Client: The target is a dATP/dGTP diphosphohydrolase N-terminal domain-containing protein from a marine sediment metagenome.

Target sequence: MSREQILNGISVERNRQDGLWGNDFDDKNTPNDWVAYVNNYLAQGAYDGRSEEYTVEKFRIALVKAATICVAAIEAIDRNGKCADRHYDKKENETILEEN

Starting nanobody, numbered sequentially: DVQLVESGGGVVQPGGSLRLSCVASGYPVSKYIMGWYRQAPGKEREKVAHIFPNGATSYADSAKGRFTISRDESKNTVYLQMNSLRPEDTAAYYCRAVNIFTGGDYWGQGTLVTVSS

Predicted structure:
């Protein structure tokens, strides 16, 4: 596949994800949440030593899904200007800013 | 593979309260995007509330200040506390679970809430 075809495949997967959870979920993810989601998808493609279930196609699918989560994270950052704070840190962040 | 069973619906007077429960089996509720949706007769199904794996919550404007979503991991259960109920809250209420890693999208069968004098 060409680079353009690969990027189109990521776009298709991104649209499928958006249909499942949308921006409401994406806008609540912290940087650590995004890192954890990317790592989970990569781990799904990793060879586990039990052999015949690993294929290069399973690894390729894992890479596409990880790349797609990266796209979602970038979209959320561009939309909001930042990642979300931890849900318990929001009041503490506001207090810190006000004290400065 | 998760099954969702809602309960707690019923008939209540305006201004009253109900607590809906959604018991999940097969996978921890803390690993899903958990939500409550509702569908009134003749209307499209709409989001009411979400609780996310990291504990953050989100509410539809119609629910803010009156409804609270929460979860109890020890019972693998998600709740919707509904206060100050109005006739326009009359709907079938559905629990939903989305697994972001598998793409699994699961719905309960619904529980009916009727708010009338």
């Amino acid at each position: 596949m060409s680079r353009e075809q690969i990027l189109n495949g990521i776009s298709v997967e991104r649209n499928r994800q958006d249909g499942l959870w949308g921006n409401d979920f994406d806008d609540k993810n912290t940087p650590n949440d995004w890192v954890a989601y990317v790592n989970n998808y990569l781990a799904q493609g990793a060879y586990d030593g039990r052999s015949e279930e690993y294929t290069v196609e399973k690894f390729r699918i894992a890479l596409v899904k990880a790349a797609t989560i990266c796209v979602a994270a970038i979209e959320a950052i561009d939309r909001n200007g930042k990642c979300a704070d931890r849900h318990y840190d929001k009041k503490e962040n506001e207090t810190i800013l006000e004290e400065n | 593979d998760v099954q969702l069973v809602e309960s707690g619906g019923g008939v209540v007077q305006p201004g009253g309260s109900l607590r809906l429960s959604c018991v999940a089996s097969g996978y921890p509720v803390s690993k899903y995007i958990m939500g409550w949706y509702r569908q009134a007769p003749g209307k499209e199904r709409e989001k009411v509330a979400h609780i996310f794996p990291n504990g953050a919550t989100s509410y539809a404007d119609s629910a803010k200040g009156r409804f609270t979503i929460s979860r109890d991991e020890s019972k693998n259960t998600v709740y919707l506390q509904m206060n100050s109920l109005r006739p326009e809250d009359t709907a079938a209420y559905y629990c939903r679970a989305v697994n972001i890693f598998t793409g699994g999208d699961y719905w309960g069968q619904g529980t009916l809430v009727t708010v009338s004098s």

Consultant: Every structure and binding outcome discussed here is a computational prediction, not a measurement.

Client: The first round is F52→L/D105→I in the binder. F52, in CDR2, rests against target D24, F25 and K28, and D105, in CDR3, against target L20. What happens?

Consultant: The predicted effect is strongly negative, and no reliable pose emerges. Leucine may cover less surface than the ring, but either substitution could be responsible.

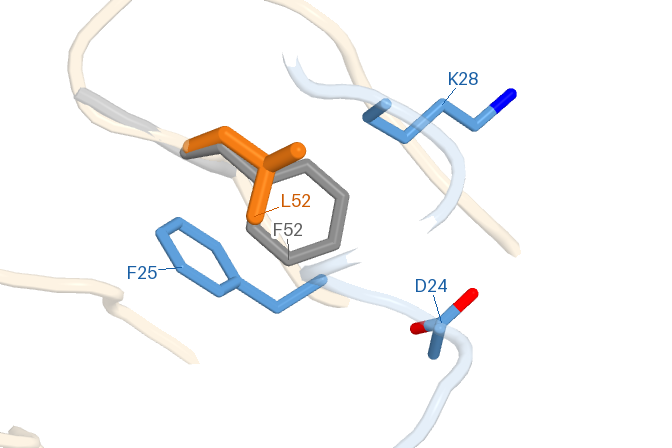
F52→L overlaid on the parent's pose near D24, F25 and K28, with the old side chain gray, the new one orange and target residues blue. Each close-up shows one of several predicted models, with close polar atoms joined by dashes; the description keeps to bonds found in a majority of the models.

Client: Next is H50→M/F101→Y. H50 in CDR2 hydrogen-bonds to target D24. F101 in CDR3 lies against target Y37 and N40, its backbone bonding to Q44.

Consultant: It scores level with the parent, which stays. M50 only grazes target W21, while Y101 keeps the packing without the Q44 bond. The histidine's bond seems dispensable, at least in this pairing.

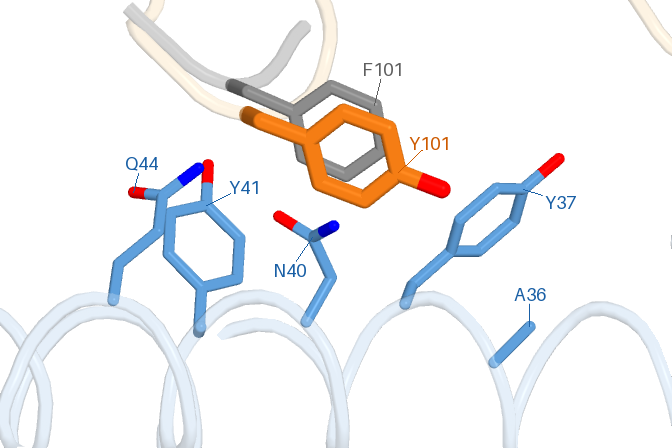
F101→Y near target Y37, N40, Y41 and Q44.

Client: What about A56→G? This CDR2 alanine touches target K28.

Consultant: The variant is a poorer predicted binder, with an uncertain pose. Glycine removes a methyl group and loosens the backbone, and either could unsettle the loop.

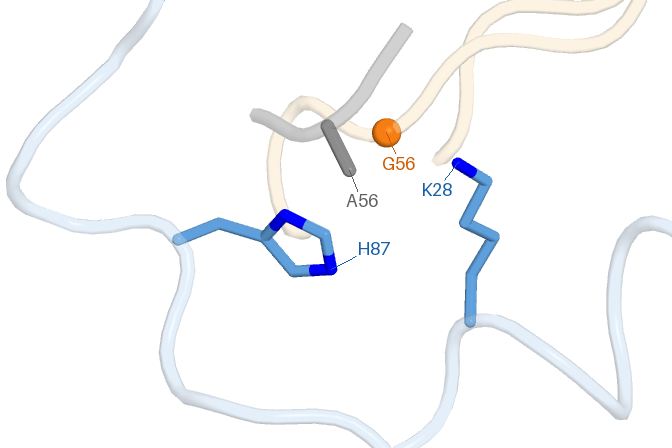
A56→G near target K28 and H87.

Client: And N54→M/A56→T? A56 touches target K28. N54, also in CDR2, hydrogen-bonds to target D33 and the K28 backbone, and through its own backbone to H87.

Consultant: It is much less likely to bind, by the model, and finds no dependable pose. Methionine cannot replace asparagine's side-chain bonds, though the branched threonine may also contribute.

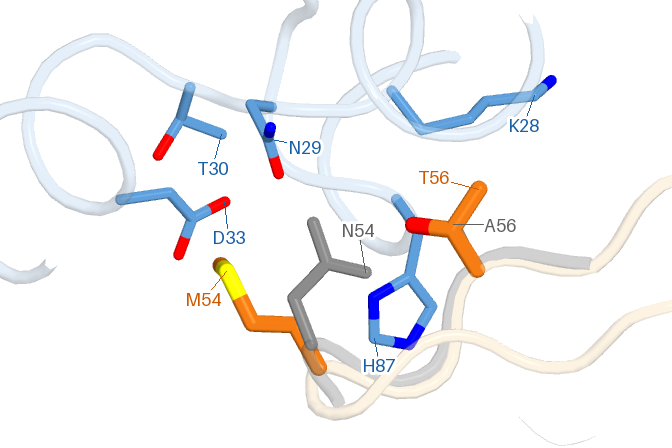
N54→M/A56→T overlaid on the parent's pose near target K28, N29, D33 and H87.

Client: How does I100→M/G103→D fare in CDR3? I100 packs against target W21, F25 and Y37, with a backbone bond to Y41. G103 only brushes target R16 and L20.

Consultant: The predicted effect is positive, and this becomes the parent. M100 keeps those contacts, and D103 forms salt bridges with target R16 and K65. The pose shifts: binder F52 reaches target W21, while binder K47 and H50 release target D24. The new charge pairs plausibly help, but methionine's share is unknown.

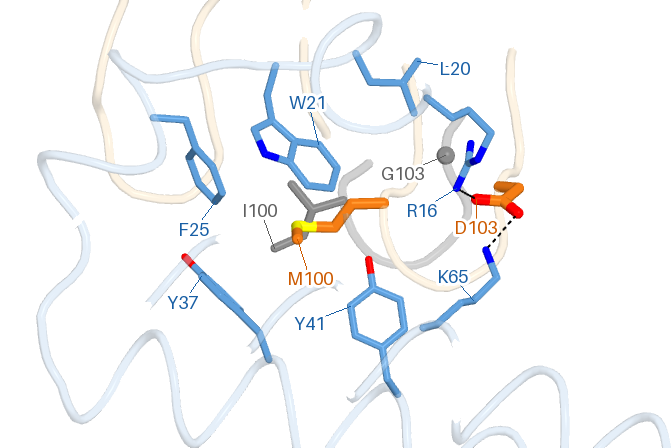
I100→M/G103→D among target R16, W21, F25, Y37 and K65.

Client: Then R96→M? This CDR3 arginine now has only a glancing contact with target L20.

Consultant: It scores far below the parent, with no trustworthy pose. So faint a contact doesn't explain that. Arginine might support the loop's shape or supply a useful charge.

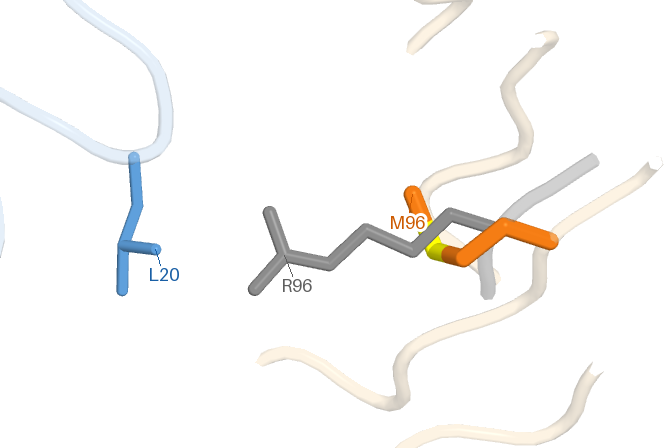
R96→M beside target L20.

Client: Consider P53→V/F101→L. P53 in CDR2 skims target F25, and F101 lies against target Y37, N40 and Y41.

Consultant: This is a much poorer predicted binder, and its placement is unresolved. Losing the ring that faces the target's tyrosines may hurt, as may losing proline's rigidity.

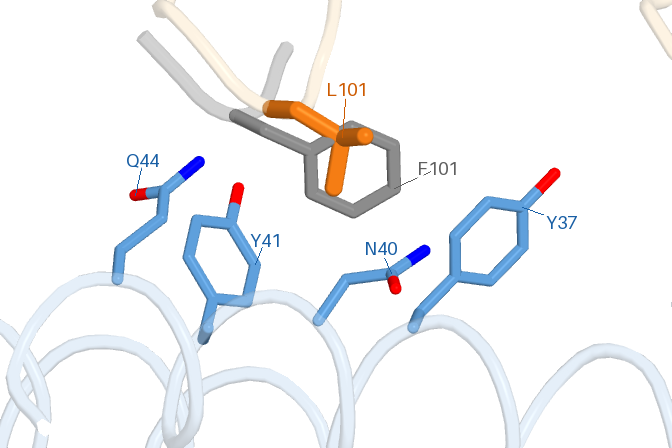
F101→L near target Y37, N40, Y41 and Q44.

Client: What does S58→K do? The CDR2 serine touches target D24 and hydrogen-bonds to it.

Consultant: The variant is less likely to bind, by the model. Lysine still touches D24, but loses the hydrogen bond and forms no salt bridge. Its length may suit the spot poorly despite the complementary charge.

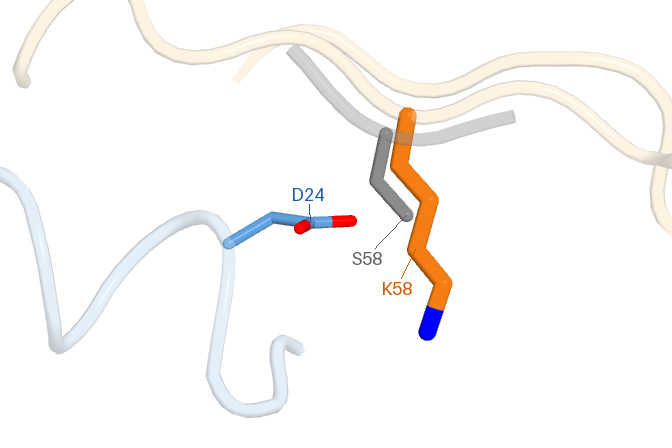
S58→K beside target D24.

Client: And T57→H/T102→S? T57 in CDR2 grazes target D24, and T102 in CDR3 grazes target Q44.

Consultant: It scores below the parent. H57 remains marginal and S102 has no steady contact. Binder F101 gains a backbone bond to target Q44, but binder S58 loses its hydrogen bond and D103 both salt bridges. The cost therefore looks indirect.

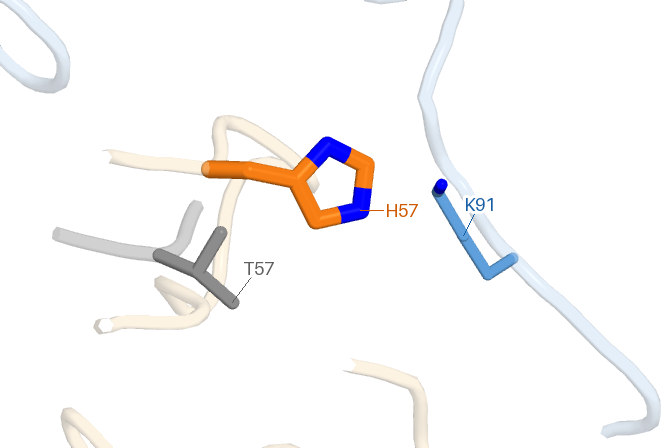
T57→H with target K91.

Client: Next is D103→Y, replacing the aspartate that pairs with target R16 and K65.

Consultant: This is a better predicted binder and the new parent. Tyrosine hydrogen-bonds to target E13 and Q17 and packs against both, plus R16, L20 and W21. The pose shifts, returning binder I33 to target F25 and binder F52 to target D24. A broad ring with a polar tip apparently offers more here than the salt bridges.

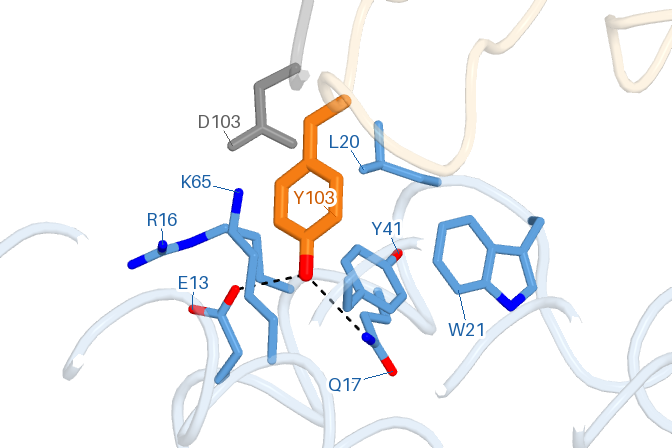
D103→Y among target E13, R16, Q17, L20, W21 and K65.

Client: What about F101→Y/D105→L? F101 meets target Y37, N40 and Y41, and D105 meets target L20.

Consultant: The predicted effect is negative. Both keep their packing, and Y101 adds a bond involving backbone with target K65, so the contacts don't explain the decline. Since Y101 was tolerated in an earlier pairing, losing aspartate's charge is a tentative suspect.

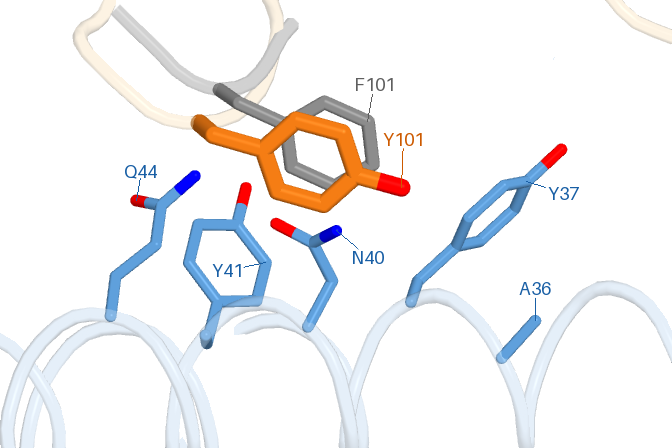
F101→Y near target Y37, N40, Y41 and Q44.

Client: How about A56→E/S58→Y? A56 rests on target K28, and S58 on target D24.

Consultant: It scores far below the parent. Both contacts persist, and E56 even gains a salt bridge to target K90. The larger side chains may crowd this edge, though the contacts themselves show no cause.

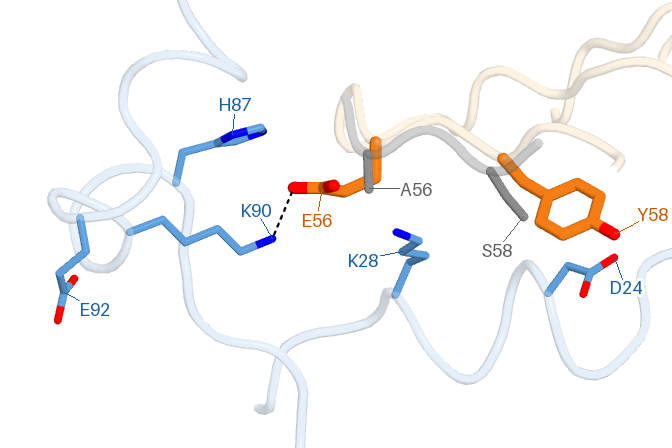
A56→E/S58→Y near target D24, K28, H87 and K90.

Client: Then P53→W/R96→F? P53 skims target F25, and R96 now hydrogen-bonds to the backbone of target L20.

Consultant: By the model, it is far less likely to bind, and no convincing pose appears. Removing R96 was already costly alone, so tryptophan's part can't be judged.

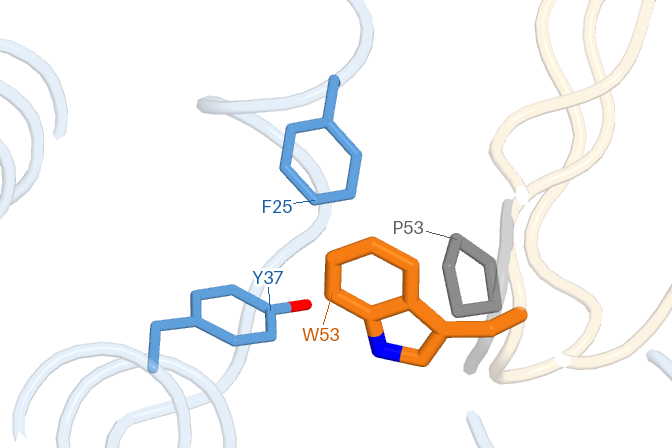
P53→W overlaid on the parent's pose near target F25 and Y37.

Client: And N54→A/F101→Y? N54 bonds to target D33 and the K28 backbone, while F101 packs against target Y37, N40 and Y41.

Consultant: The predicted effect is sharply negative, leaving the pose undetermined. Both earlier Y101 variants held a pose, which points toward the loss of asparagine's hydrogen bonds without isolating it.

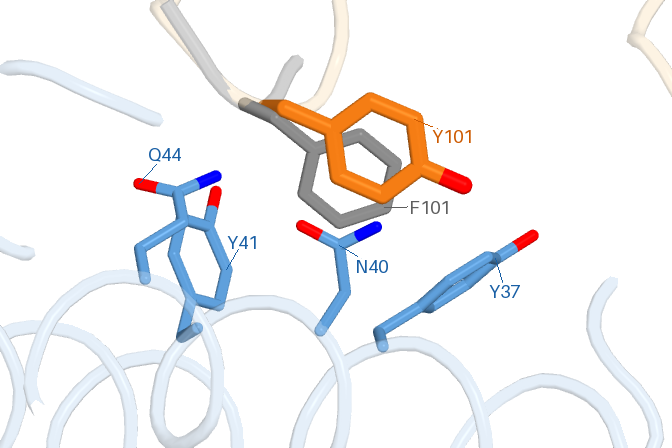
F101→Y overlaid on the parent's pose near target Y37, N40, Y41 and Q44.

Client: What of I33→A/G55→F? I33 in CDR1 sits against target W21 and F25. G55 in CDR2 has no lasting contact.

Consultant: The result is a far poorer predicted binder. A33 retains only W21, and F55 reaches target D89. The pose moves, and binder N54 loses its bonds to target K28 and D33, bonding to the F25 backbone instead. Less hydrophobic cover or a distorted turn could be the cause.

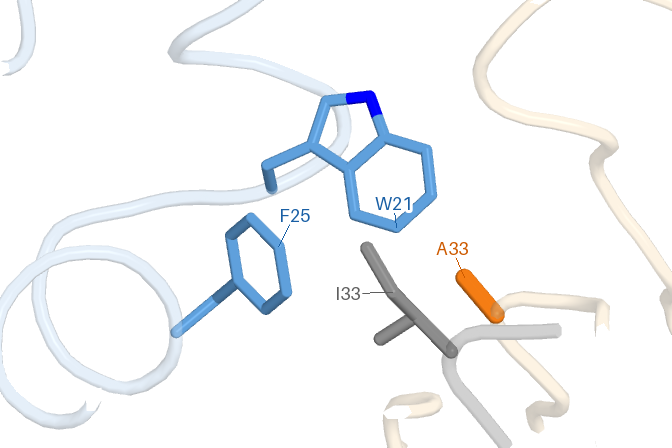
I33→A beside target W21 and F25.

Client: Next comes Y103→W. The tyrosine bonds to target E13 and Q17 and also packs against R16, L20 and W21.

Consultant: It scores well below the parent, by a wide margin. Tryptophan touches R16, Q17 and L20, but loses both hydrogen bonds and the E13 and W21 packing, and the pose shifts. Tyrosine's shape and hydroxyl seem to matter more than aromatic bulk.

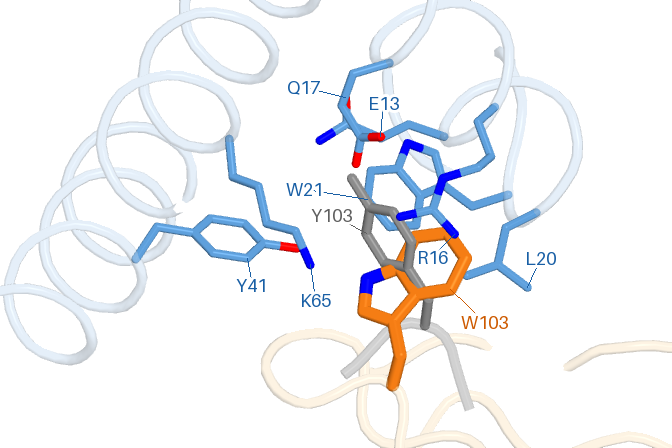
Y103→W among target E13, R16, Q17, L20 and W21.

Client: And P53→M/S58→V? P53 just reaches target F25, and S58 lies against target D24.

Consultant: This is more likely to bind, by the model, and becomes the parent. M53 packs against target F25 and Y37, while V58 touches both D24 and K28. Flexible methionine and compact valine probably fill spare space, although neither can be credited separately.

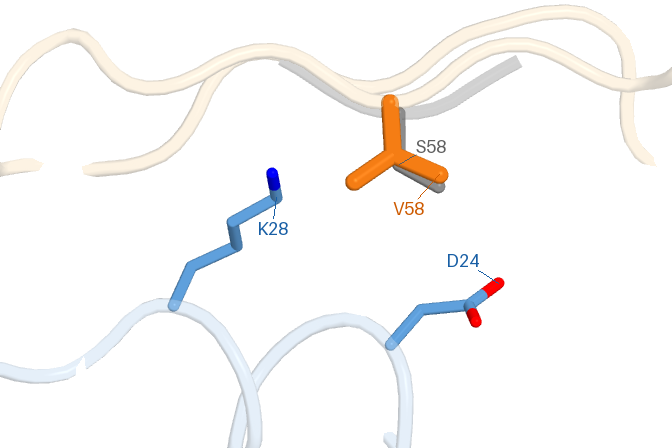
S58→V beside target D24 and K28.

Client: What about V58→L/F101→L? V58 contacts target D24 and K28. F101 packs against target Y37, N40 and Y41, with a backbone bond to Q44.

Consultant: The predicted effect is heavily negative, with no credible pose. Both L101 variants behave this way, suggesting the ring matters, but each carries a second substitution.

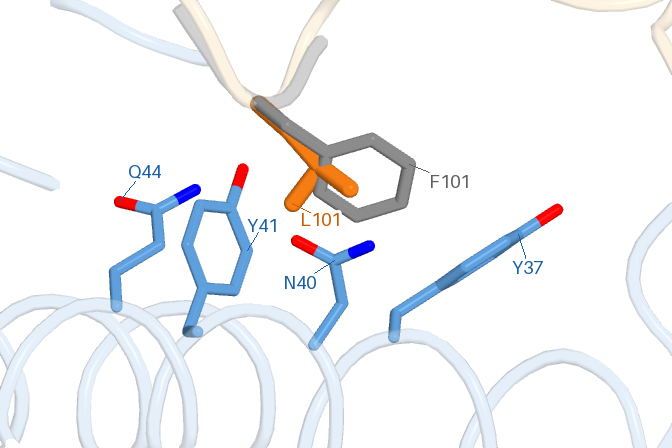
F101→L overlaid on the parent's pose near target Y37, N40, Y41 and Q44.

Client: And V58→T/Y103→P? V58 touches target D24 and K28, and Y103 spans target E13, R16, Q17, L20 and W21.

Consultant: It is a much poorer predicted binder, again without a settled pose. Proline removes the ring and hydroxyl and constrains the backbone, which probably outweighs the modest change to threonine.

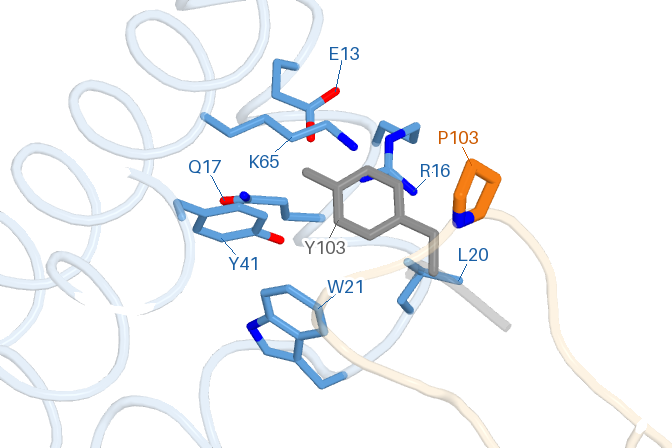
Y103→P among target E13, R16, Q17, L20 and W21.

Client: Which design is best overall?

Consultant: The one carrying P53→M/S58→V/I100→M/G103→Y. It is a far better predicted binder than the start, and its modelled interface is confident.

Final sequence: DVQLVESGGGVVQPGGSLRLSCVASGYPVSKYIMGWYRQAPGKEREKVAHIFMNGATVYADSAKGRFTISRDESKNTVYLQMNSLRPEDTAAYYCRAVNMFTYGDYWGQGTLVTVSS

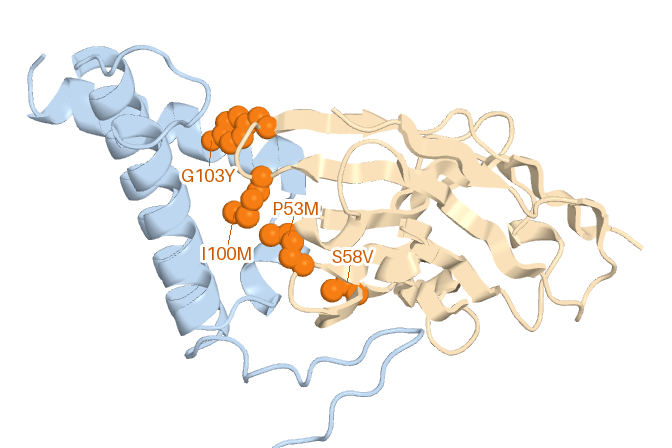
The final complex, with the target pale blue, the binder pale orange and side chains differing from the start as orange spheres.

Client: So what does this target want from a binder?

Consultant: The predictions favor hydrophobic cover over target W21, F25 and Y37, supplied by binder I33, F52, M53 and M100, with an aromatic ring at binder 101 against target Y37, N40 and Y41. At binder 103 they favor tyrosine, which both packs and hydrogen-bonds to target E13 and Q17. In CDR2 they favor N54 bonding to target D33 and the K28 backbone, with compact A56 and V58 beside K28.

They disfavor replacing binder R96 despite its sparse contacts, and disfavor glycine at 56, lysine at 58 and tryptophan at 103. Paired substitutions also caution, less firmly, against leucine at 101, bulk at 55, 56 or 58, and losing N54 or D105. An added salt bridge does not guarantee better predicted binding.